# Shaping a minibinder for an acidic loop surface of ribonuclease T1

A surface made mostly of loops and rich in aspartate, glutamate and glycine gives a binder little hydrophobic bulk to grip. Its carboxylates and exposed backbone are already well solvated, so a partner must compensate for the water it displaces. That was the problem at this site on ribonuclease T1, a fungal enzyme that cleaves RNA after guanosine.

Target sequence: MMFQLQTALACLPLLLSAALASPFPKEKVERASCAYTCGSHCYTSSAVSAAQAEGYSLYKSGETLNDYPHVYHDYEGFDFSVSGTYYEFPILSDGDVYDGGSPGADRVIFNTADKLAGVITHTGASSSSGFVECT

The starting binder, with 69 residues and three helices: QLSLEEREALYIVYVLHQEYRRLRREERAAGLPGQESPEAKVARKAQNAAMAIAKEIYKKNPELYRYFF

A model of the two together, with the target as the first chain:
Amino acid sequence: MMFQLQTALACLPLLLSAALASPFPKEKVERASCAYTCGSHCYTSSAVSAAQAEGYSLYKSGETLNDYPHVYHDYEGFDFSVSGTYYEFPILSDGDVYDGGSPGADRVIFNTADKLAGVITHTGASSSSGFVECT
Amino acid sequence: QLSLEEREALYIVYVLHQEYRRLRREERAAGLPGQESPEAKVARKAQNAAMAIAKEIYKKNPELYRYFF
């Protein structure tokens, strides 16, 4: 007659198990470890390294992607531990390396020797063009 | 509200972005050569040109502009 939850118990666990057993939860556990937090966006060390590597590759070749990377002048006066000329490149909260479109609010900052200076964001800044450091 | 021409310009950026993304993802998956192909370079430069136009639209819409620095 009808497939009741009680009579279809084996079918229900299989359907729920297939949905819950999907690789989604297992593959996403690592995102809970934040090297930097920009507003509500959590970035792992690997996400930061991937964004920096793309930005530096473009810098080294003298190329850009939608004007990225470009010089970050540090008018905000952040106390970065690395020195030199700084460049900014977008870092995306969706886990992709920036490949065009909207850059979002968040930036990795690296110098000309490919050293990470920090991660900064427009989120929470006092002006629309301003930055604060991610924590 | 955006004009038809402005919406078309933003759509062109979207299309060129998707084409560049596709080429780069395929190249990285193939492991060759580790740098952009000539086709990917052309797509990136086309995206750059389209985005330059789109930035003027974003400047006129302050709520969208603050992310282009």
């Amino acid at each position: 007659m009808m497939f009741q939850l009680q009579t279809a118990l084996a079918c229900l666990p299989l359907l729920l198990s297939a949905a819950l057993a999907s690789p989604f939860p297992k593959e996403k556990v690592e995102r809970a470890s934040c090297a930097y937090t920009c507003g509500s966006h959590c970035y792992t060390s690997s996400a930061v390294s991937a964004a920096q590597a793309e930005g530096y590759s473009l810098y080294k070749s003298g190329e850009t992607l939608n004007d990225y990377p470009h010089v970050y002048h540090d008018y905000e006066g952040f106390d970065f531990s690395v020195s030199g000329t700084y460049y900014e490149f977008p870092i995306l909260s969706d886990g992709d390396v920036y490949d065009g479109g909207s850059p979002g609010a968040d930036r990795v900052i690296f110098n000309t020797a490919d050293k990470l200076a920090g991660v900064i964001t427009h989120t929470g800044a006092s002006s629309s063009s301003g930055f604060v450091e991610c924590t | 509200q955006l004009s038809l021409e402005e919406r078309e310009a933003l759509y062109i950026v979207y299309v060129l972005h998707q084409e560049y993304r596709r080429l780069r993802r395929e190249e990285r998956a193939a492991g060759l050569p580790g740098q952009e192909s000539p086709e990917a370079k052309v797509a990136r430069k086309a995206q750059n040109a389209a985005m330059a136009i789109a930035k003027e639209i974003y400047k006129k819409n302050p709520e969208l502009y603050r992310y282009f620095f």

All structures here were predicted, and every outcome was computed from their interfaces rather than measured. Each variant was made from, and compared with, the best design so far, called the parent sequence. Residues belong to the binder unless assigned to the target.

## Tyr58 to Phe

Tyr58, in helix 2, had no lasting contact with the target. Removing its hydroxyl was predicted to be harmful. Phe58 made no steady contact either, so the interface offered no explanation.

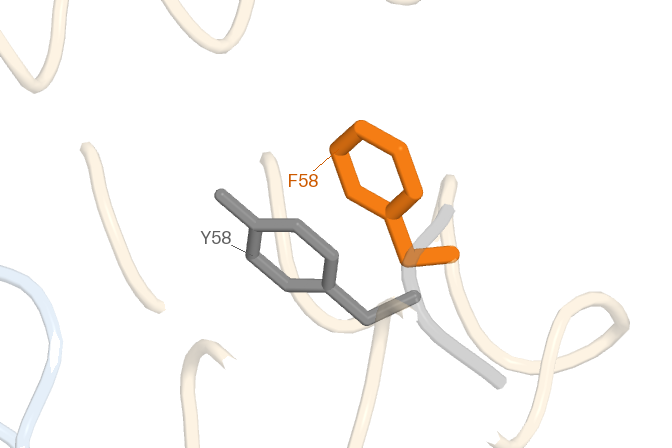
Tyr58 to Phe, with the old side chain gray and the new one orange; target residues, blue in close-ups, are too distant to appear. Throughout, dashed lines are the polar contacts of just the one model drawn; some don't hold up in repeat predictions, and the text doesn't count them.

## Val13 to Ala

Val13, in helix 1, likewise had no steady partner on the target. Predicted affinity fell with alanine. Ala13 found no partner, but His17 moved its hydrogen bond from the backbone of target Gly100 to that of Gly101, and Gln47 lost its bonds to target Asn66 and Asp99. The smaller side chain may have altered how the helices sat against the loops.

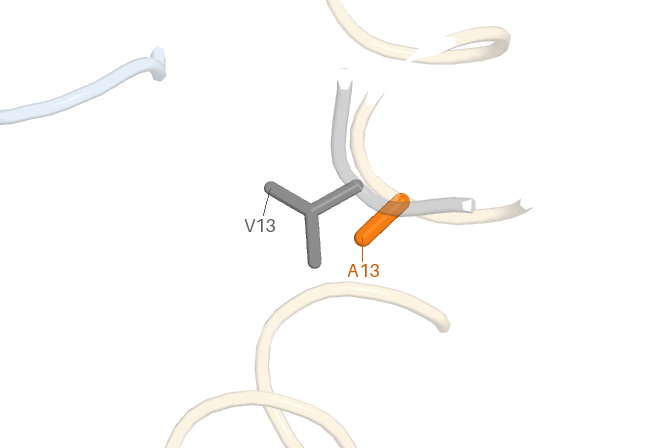
Val13 to Ala, with no target residue near enough to draw.

## Asn48 to Thr

Asn48, in helix 2, hydrogen-bonded to the backbone of target Thr64 and Asn66 and lay against Leu65 between them. Threonine was predicted to be very harmful. The binder could no longer be placed with confidence. Shorter and branched near the main chain, threonine probably could not reproduce the amide's bonding geometry.

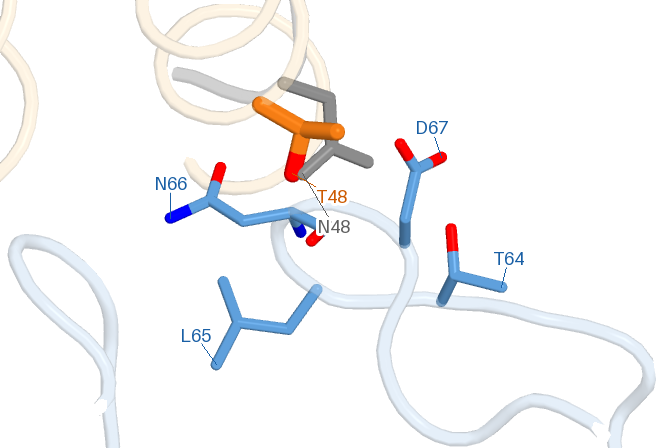
Asn48 to Thr, overlaid on the parent pose beside target Thr64, Leu65, Asn66 and Asp67.

## Leu4 to Glu, Arg21 to Lys, Arg66 to Leu and Phe69 to Ile

In helix 1, Leu4 had no steady contact and Arg21 formed a salt bridge with target Asp99. Arg66 in helix 3 and the terminal Phe69 only grazed the region around target His122. Together the changes were predicted to be harmless, but without a gain the parent sequence stayed.

Lys21 paired with target Asp96 while resting on Asp99. Ile69 used its backbone to bond with target Tyr68 and Arg107 and packed against target His122 and Ser129. Glu4 and Leu66 did not engage. The new contacts may simply have been worth about as much as the old.

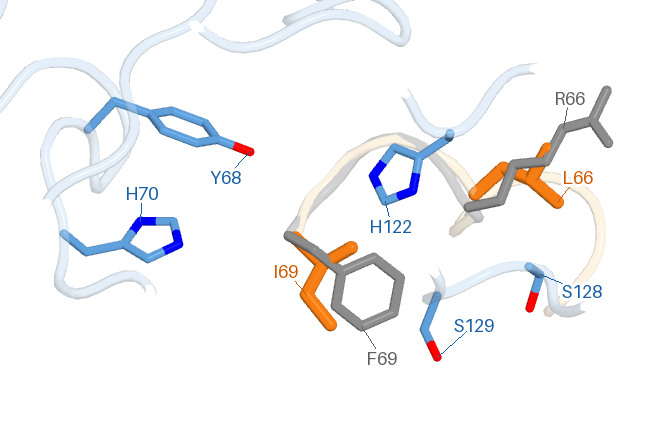
Phe69 to Ile and Arg66 to Leu, with target Tyr68, His70, His122, Ser128 and Ser129.

## Val13 to Ala, Arg21 to Lys, Tyr58 to Phe and Phe69 to Gln

Of these residues, Arg21 was paired with target Asp99, Phe69 brushed the surface, and the others lacked steady contacts. Predicted affinity rose, and this variant became the parent sequence with all four changes.

The binder shifted, and Phe68 gained a backbone-to-backbone hydrogen bond with target Ser102, while His17 lost its bonds to target Asp99 and Gly100. Lys21 only skimmed target Asp96 and Asp99, and the other new residues made no lasting contact. The altered pose may explain the gain, but no single change can be credited. Ala13 and Phe58 had each been unfavorable alone, so their effects may depend on context.

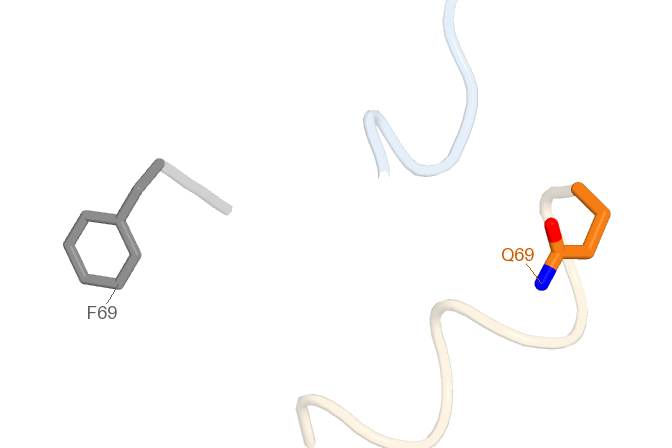
Phe69 to Gln, with the old binder overlaid on the new pose and no target residue in range.

## Lys21 to Glu, Arg22 to Ile, Asn48 to Ser and Phe68 to Gln

Lys21 lay near target Asp96 and Asp99, Arg22 had no steady partner, and Asn48 held the backbone of target Thr64 and Asn66. Phe68, in the binder's tail, covered target Gly101 and bonded to Ser102. Predicted affinity fell sharply, and no reliable pose emerged. Glutamate near the aspartates and loss of the Asn48 amide were both plausible causes, which this variant could not separate.

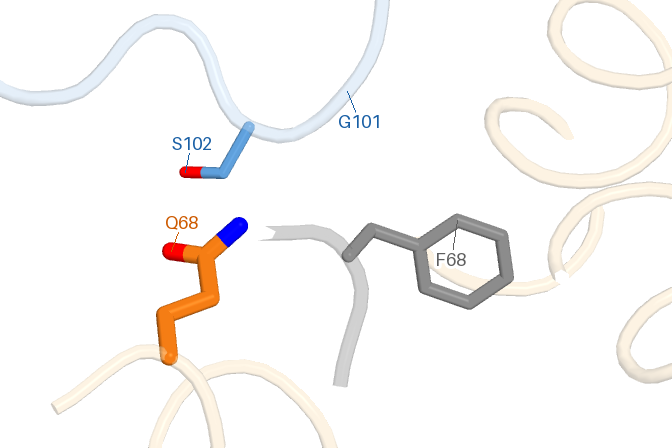
Phe68 to Gln, overlaid on the parent pose beside target Gly101 and Ser102.

## Arg66 to Leu

In the current parent sequence, Arg66 had no persistent target contact. Leucine left predicted affinity about level and was not kept. It too stayed out of the interface, suggesting that charge mattered little here.

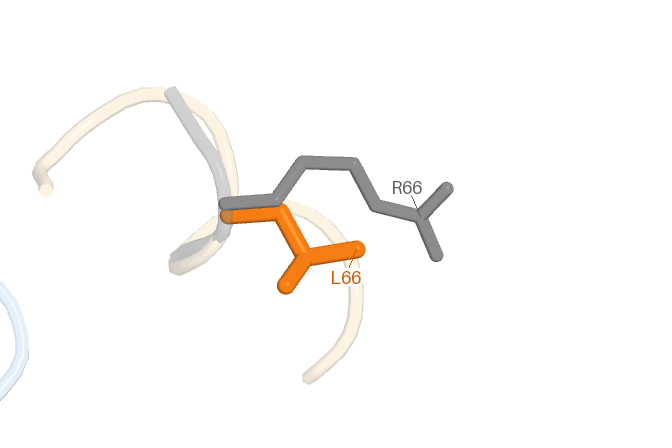
Arg66 to Leu, with no target residue close enough to show.

## Arg28 to His

Arg28, in helix 1, formed a salt bridge with target Glu54 and leaned on target Val97. The change was predicted to be strongly harmful, leaving the binder's placement uncertain. Histidine is shorter and mostly uncharged at neutral pH, so it probably lacked both the reach and the charge for this pairing.

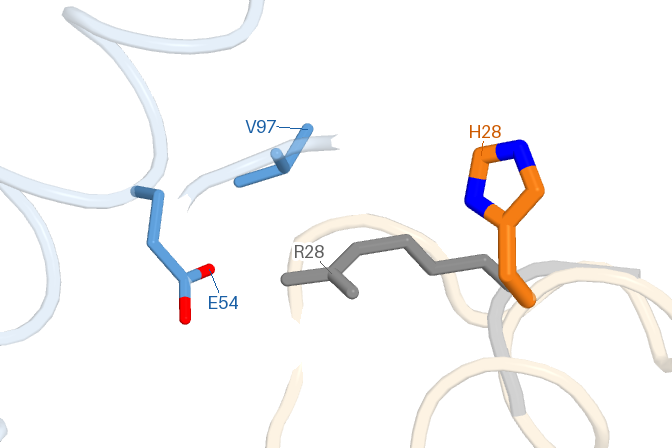
Arg28 to His, overlaid on the parent pose with target Glu54 and Val97.

## Arg24 to Met, Lys45 to Tyr, Met51 to Arg and Phe68 to Val

Arg24 also paired with target Glu54, and Lys45 lightly touched target Glu63. Met51 rested on target Asn66, and Phe68 met target Gly101 and Ser102. A large fall in predicted affinity followed, without a trustworthy pose. Losing a salt bridge while disturbing the packing on both target loops could account for it, although the individual costs were unknown.

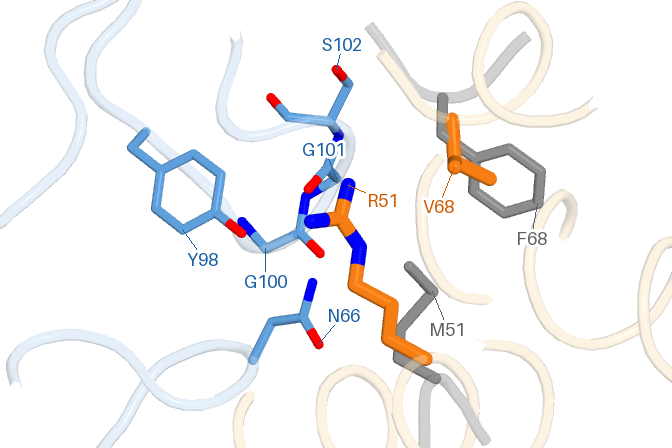
Met51 to Arg and Phe68 to Val, overlaid on the parent pose with target Asn66, Tyr98, Gly100, Gly101 and Ser102.

## Tyr20 to Met, Gln47 to Lys, Tyr65 to Ser and Phe68 to Ser

Tyr20 lay against target Leu65 and Asp99, Tyr65 against target Ser102 and Pro103, and Phe68 against target Gly101. Gln47 bonded to the backbone of target Asp99 and touched Gly100. The combination was predicted to be very harmful, and the complex could not be modelled confidently. Aromatic rings cover flat loop surfaces well, so their removal may have contributed, as may the new charge at position 47.

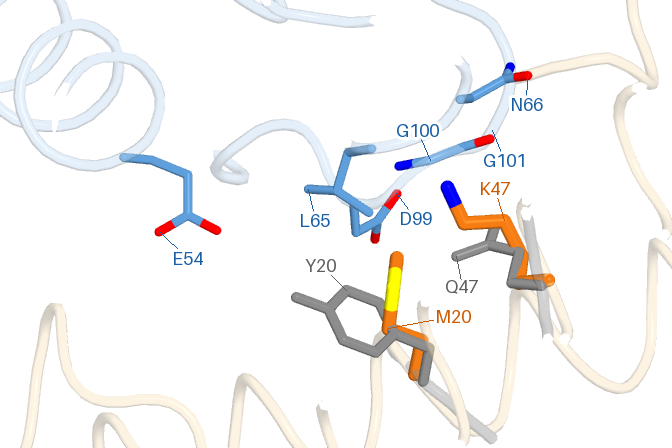
Gln47 to Lys and Tyr20 to Met, overlaid on the parent pose with target residues including Leu65, Asp99 and Gly100.

## His17 to Asn, Tyr20 to Pro, Arg24 to Lys and Arg44 to Gly

His17 and Tyr20 both touched target Asp99, and Arg24 paired with target Glu54. Arg44, in helix 2, formed a salt bridge with target Glu63, bonded to the backbone of target Thr64 and lay along target Leu58 and Leu65. Predicted affinity dropped steeply, with no dependable pose. Besides removing contacts, proline and glycine tend to destabilize helices, so the fold itself may have suffered.

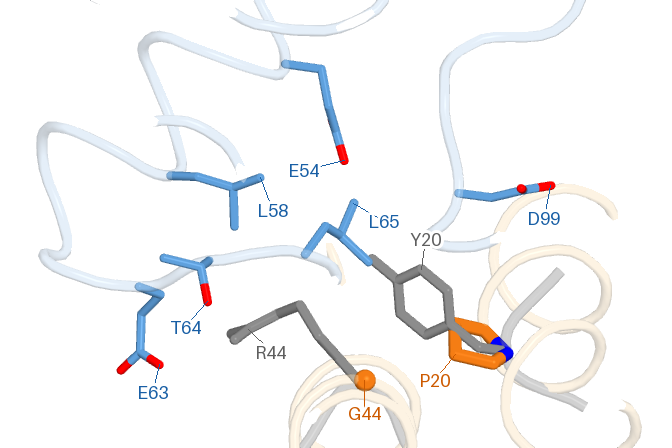
Arg44 to Gly and Tyr20 to Pro, overlaid on the parent pose with target Glu54, Leu58, Glu63, Thr64, Leu65 and Asp99.

## Tyr20 to Arg, Arg44 to Glu, Gln47 to Met and Asn48 to Ala

Tyr20, Arg44 and Asn48 together gripped the target loop from Glu63 to Asn66, while Gln47 met target Asp99 and Gly100. These changes were predicted to be severely harmful. No convincing placement was found. Glu44 would have faced the like charge of target Glu63, and alanine has no amide to offer the backbone, but neither effect was isolated.

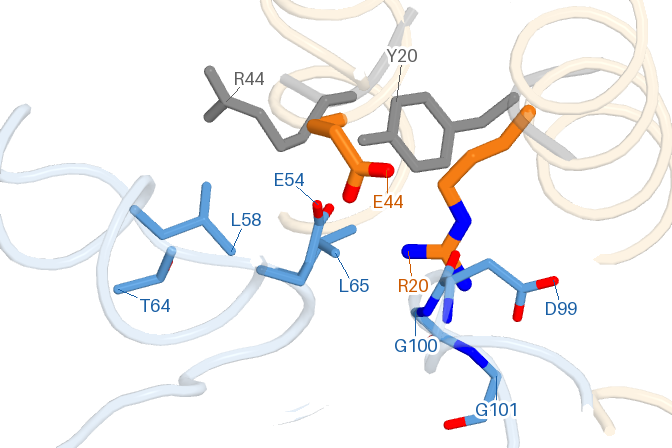
Arg44 to Glu and Tyr20 to Arg, overlaid on the parent pose with target residues including Leu58, Thr64, Leu65 and Asp99.

## Gln47 to Leu

Gln47, in helix 2, hydrogen-bonded to the backbone of target Asp99 and sat against Gly100. Leucine was predicted to be helpful and was carried into the parent sequence.

Leu47 gave up the bond but kept the packing. Meanwhile, His17 gained hydrogen bonds to target Asp99 and the backbone of target Gly101, against which it also packed. A nonpolar side chain may have covered target Gly100 at a lower desolvation cost, while leaving His17 to satisfy the nearby polar groups.

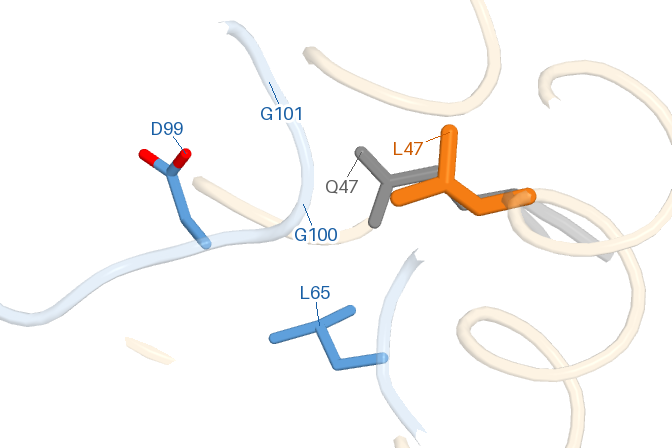
Gln47 to Leu, with target Leu65, Asp99, Gly100 and Gly101.

## Met51 to Gln

Met51, one helical turn beyond Leu47, rested on target Asn66. With glutamine, predicted affinity fell a long way.

Gln51 bonded to the backbone of target Gly100 instead, His17 gained packing there, and Lys55 bonded to target Asn66. However, Leu47 lost contact with target Gly100, Tyr65 with target Ser102, and Arg44 its bond to target Thr64. The new polar contacts apparently did not repay the disturbed fit.

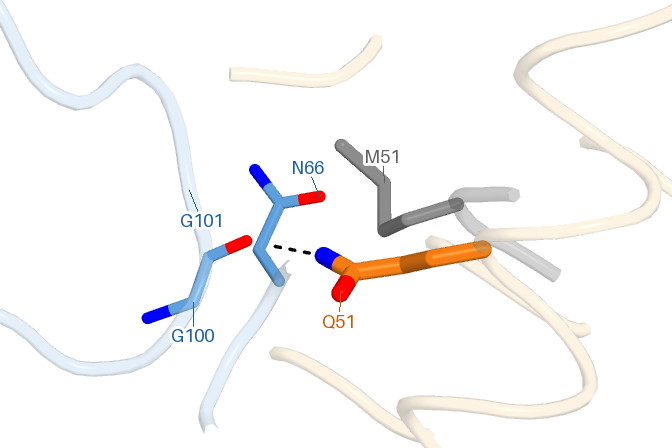
Met51 to Gln, with target Asn66, Gly100 and Gly101.

## Phe68 to Ala

Phe68 covered target Gly101, and its backbone bonded to that of target Ser102. Trimming it to alanine was predicted to be harmful. The pose shifted and both contacts disappeared, with the Ala68 backbone bonding to the target's Tyr68 instead. His17, Lys55 and Tyr67 picked up contacts that did not compensate. The ring probably helped to hold the tail in register with the target loop.

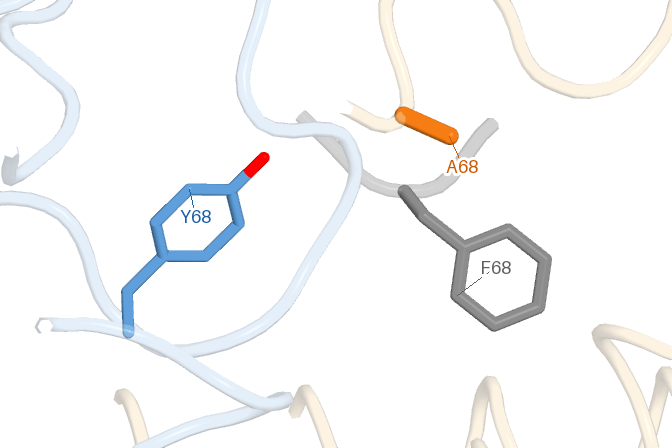
Phe68 to Ala, with the old binder overlaid on the new pose beside target Tyr68.

## Asn48 to Val

Asn48 still bonded to the backbone of target Thr64 and Asn66 and touched Leu65. Valine brought a steep fall in predicted affinity.

Val48 merely grazed target Thr64. Although Tyr65 gained a bond to target Asn66, Arg44 lost its bond to the target backbone, and Leu47 and Met51 lost their packing. Since polar threonine and nonpolar valine both fared badly, the position seemed to need the particular reach and bonding geometry of asparagine.

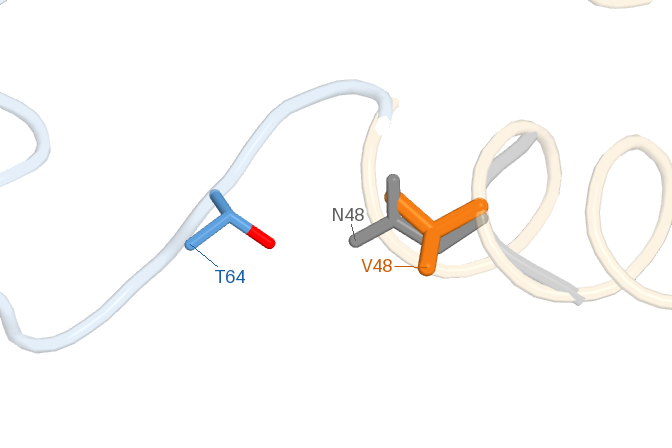
Asn48 to Val, with the old binder overlaid on the new pose beside target Thr64.

## Met51 to Tyr

Here an aromatic ring replaced the methionine lying against target Asn66. Predicted affinity fell. Tyr51 kept that contact and also packed against target Gly100 and bonded to its backbone, while Tyr65 bonded to target Asn66. As with Gln51, however, Leu47 lost its contact with target Gly100. Both replacements may have competed with Leu47, with tyrosine perhaps costing less because it preserved more packing.

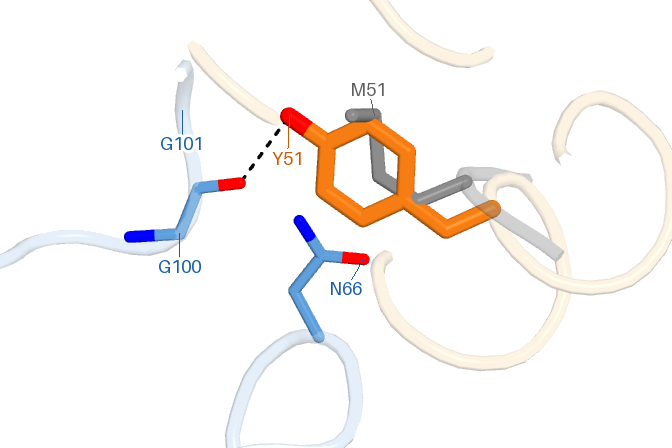
Met51 to Tyr, with target Asn66, Gly100 and Gly101.

## Leu47 to Arg, Asn48 to Gln, Met51 to Phe and Phe68 to Met

Leu47 and Phe68 covered target Gly100 and Gly101, while Asn48 and Met51 engaged the target loop around Asn66. The set was predicted to be highly harmful and yielded no credible pose. Larger side chains along helix 2 may have crowded the interface, though no one change could be blamed.

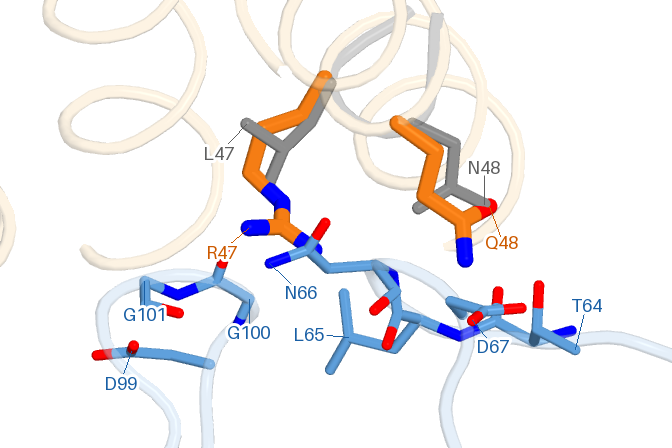
Leu47 to Arg and Asn48 to Gln, overlaid on the parent pose with target Thr64 through Asp67 and Asp99 through Gly101.

## The resulting design

The best design carried Val13 to Ala, Arg21 to Lys, Gln47 to Leu, Tyr58 to Phe and Phe69 to Gln. Its predicted affinity was far above that of the starting binder, and its interface was modelled with confidence.

Final sequence: QLSLEEREALYIAYVLHQEYKRLRREERAAGLPGQESPEAKVARKALNAAMAIAKEIFKKNPELYRYFQ

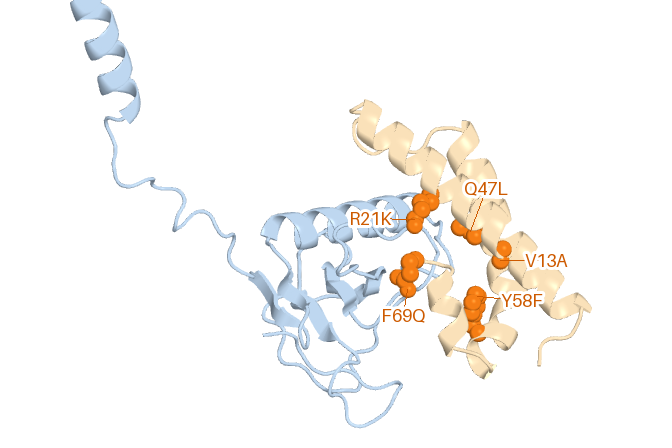
The final complex, with the target pale blue, the binder pale orange and side chains that differ from the start as orange spheres.

## What this target wants from a binder

The predictions favored a close fit between helix 2 and the target's loops. Position 48 called for asparagine, bonded to the backbone of target Thr64 and Asn66. Beside it, moderately sized nonpolar side chains did best: leucine at 47 over target Gly100, and methionine at 51 on target Asn66. In the tail, phenylalanine at 68 was preferred to alanine over target Gly101.

They also favored long, positive side chains facing the acidic residues. The clearest evidence was for Arg28 with target Glu54. The final model also paired Arg24 with target Glu54, Arg44 with target Glu63, Arg25 with target Asp96 and Lys21 with target Asp99. His17 added hydrogen bonds, and Tyr20 and Tyr65 added aromatic packing, although none of these further positions was changed alone.

The predictions argued against threonine or valine at 48, a shorter and weakly charged residue at 28, and side chains at 51 that intrude on Leu47's contact. An added hydrogen bond was no guarantee of higher predicted affinity when it came at the expense of neighboring packing.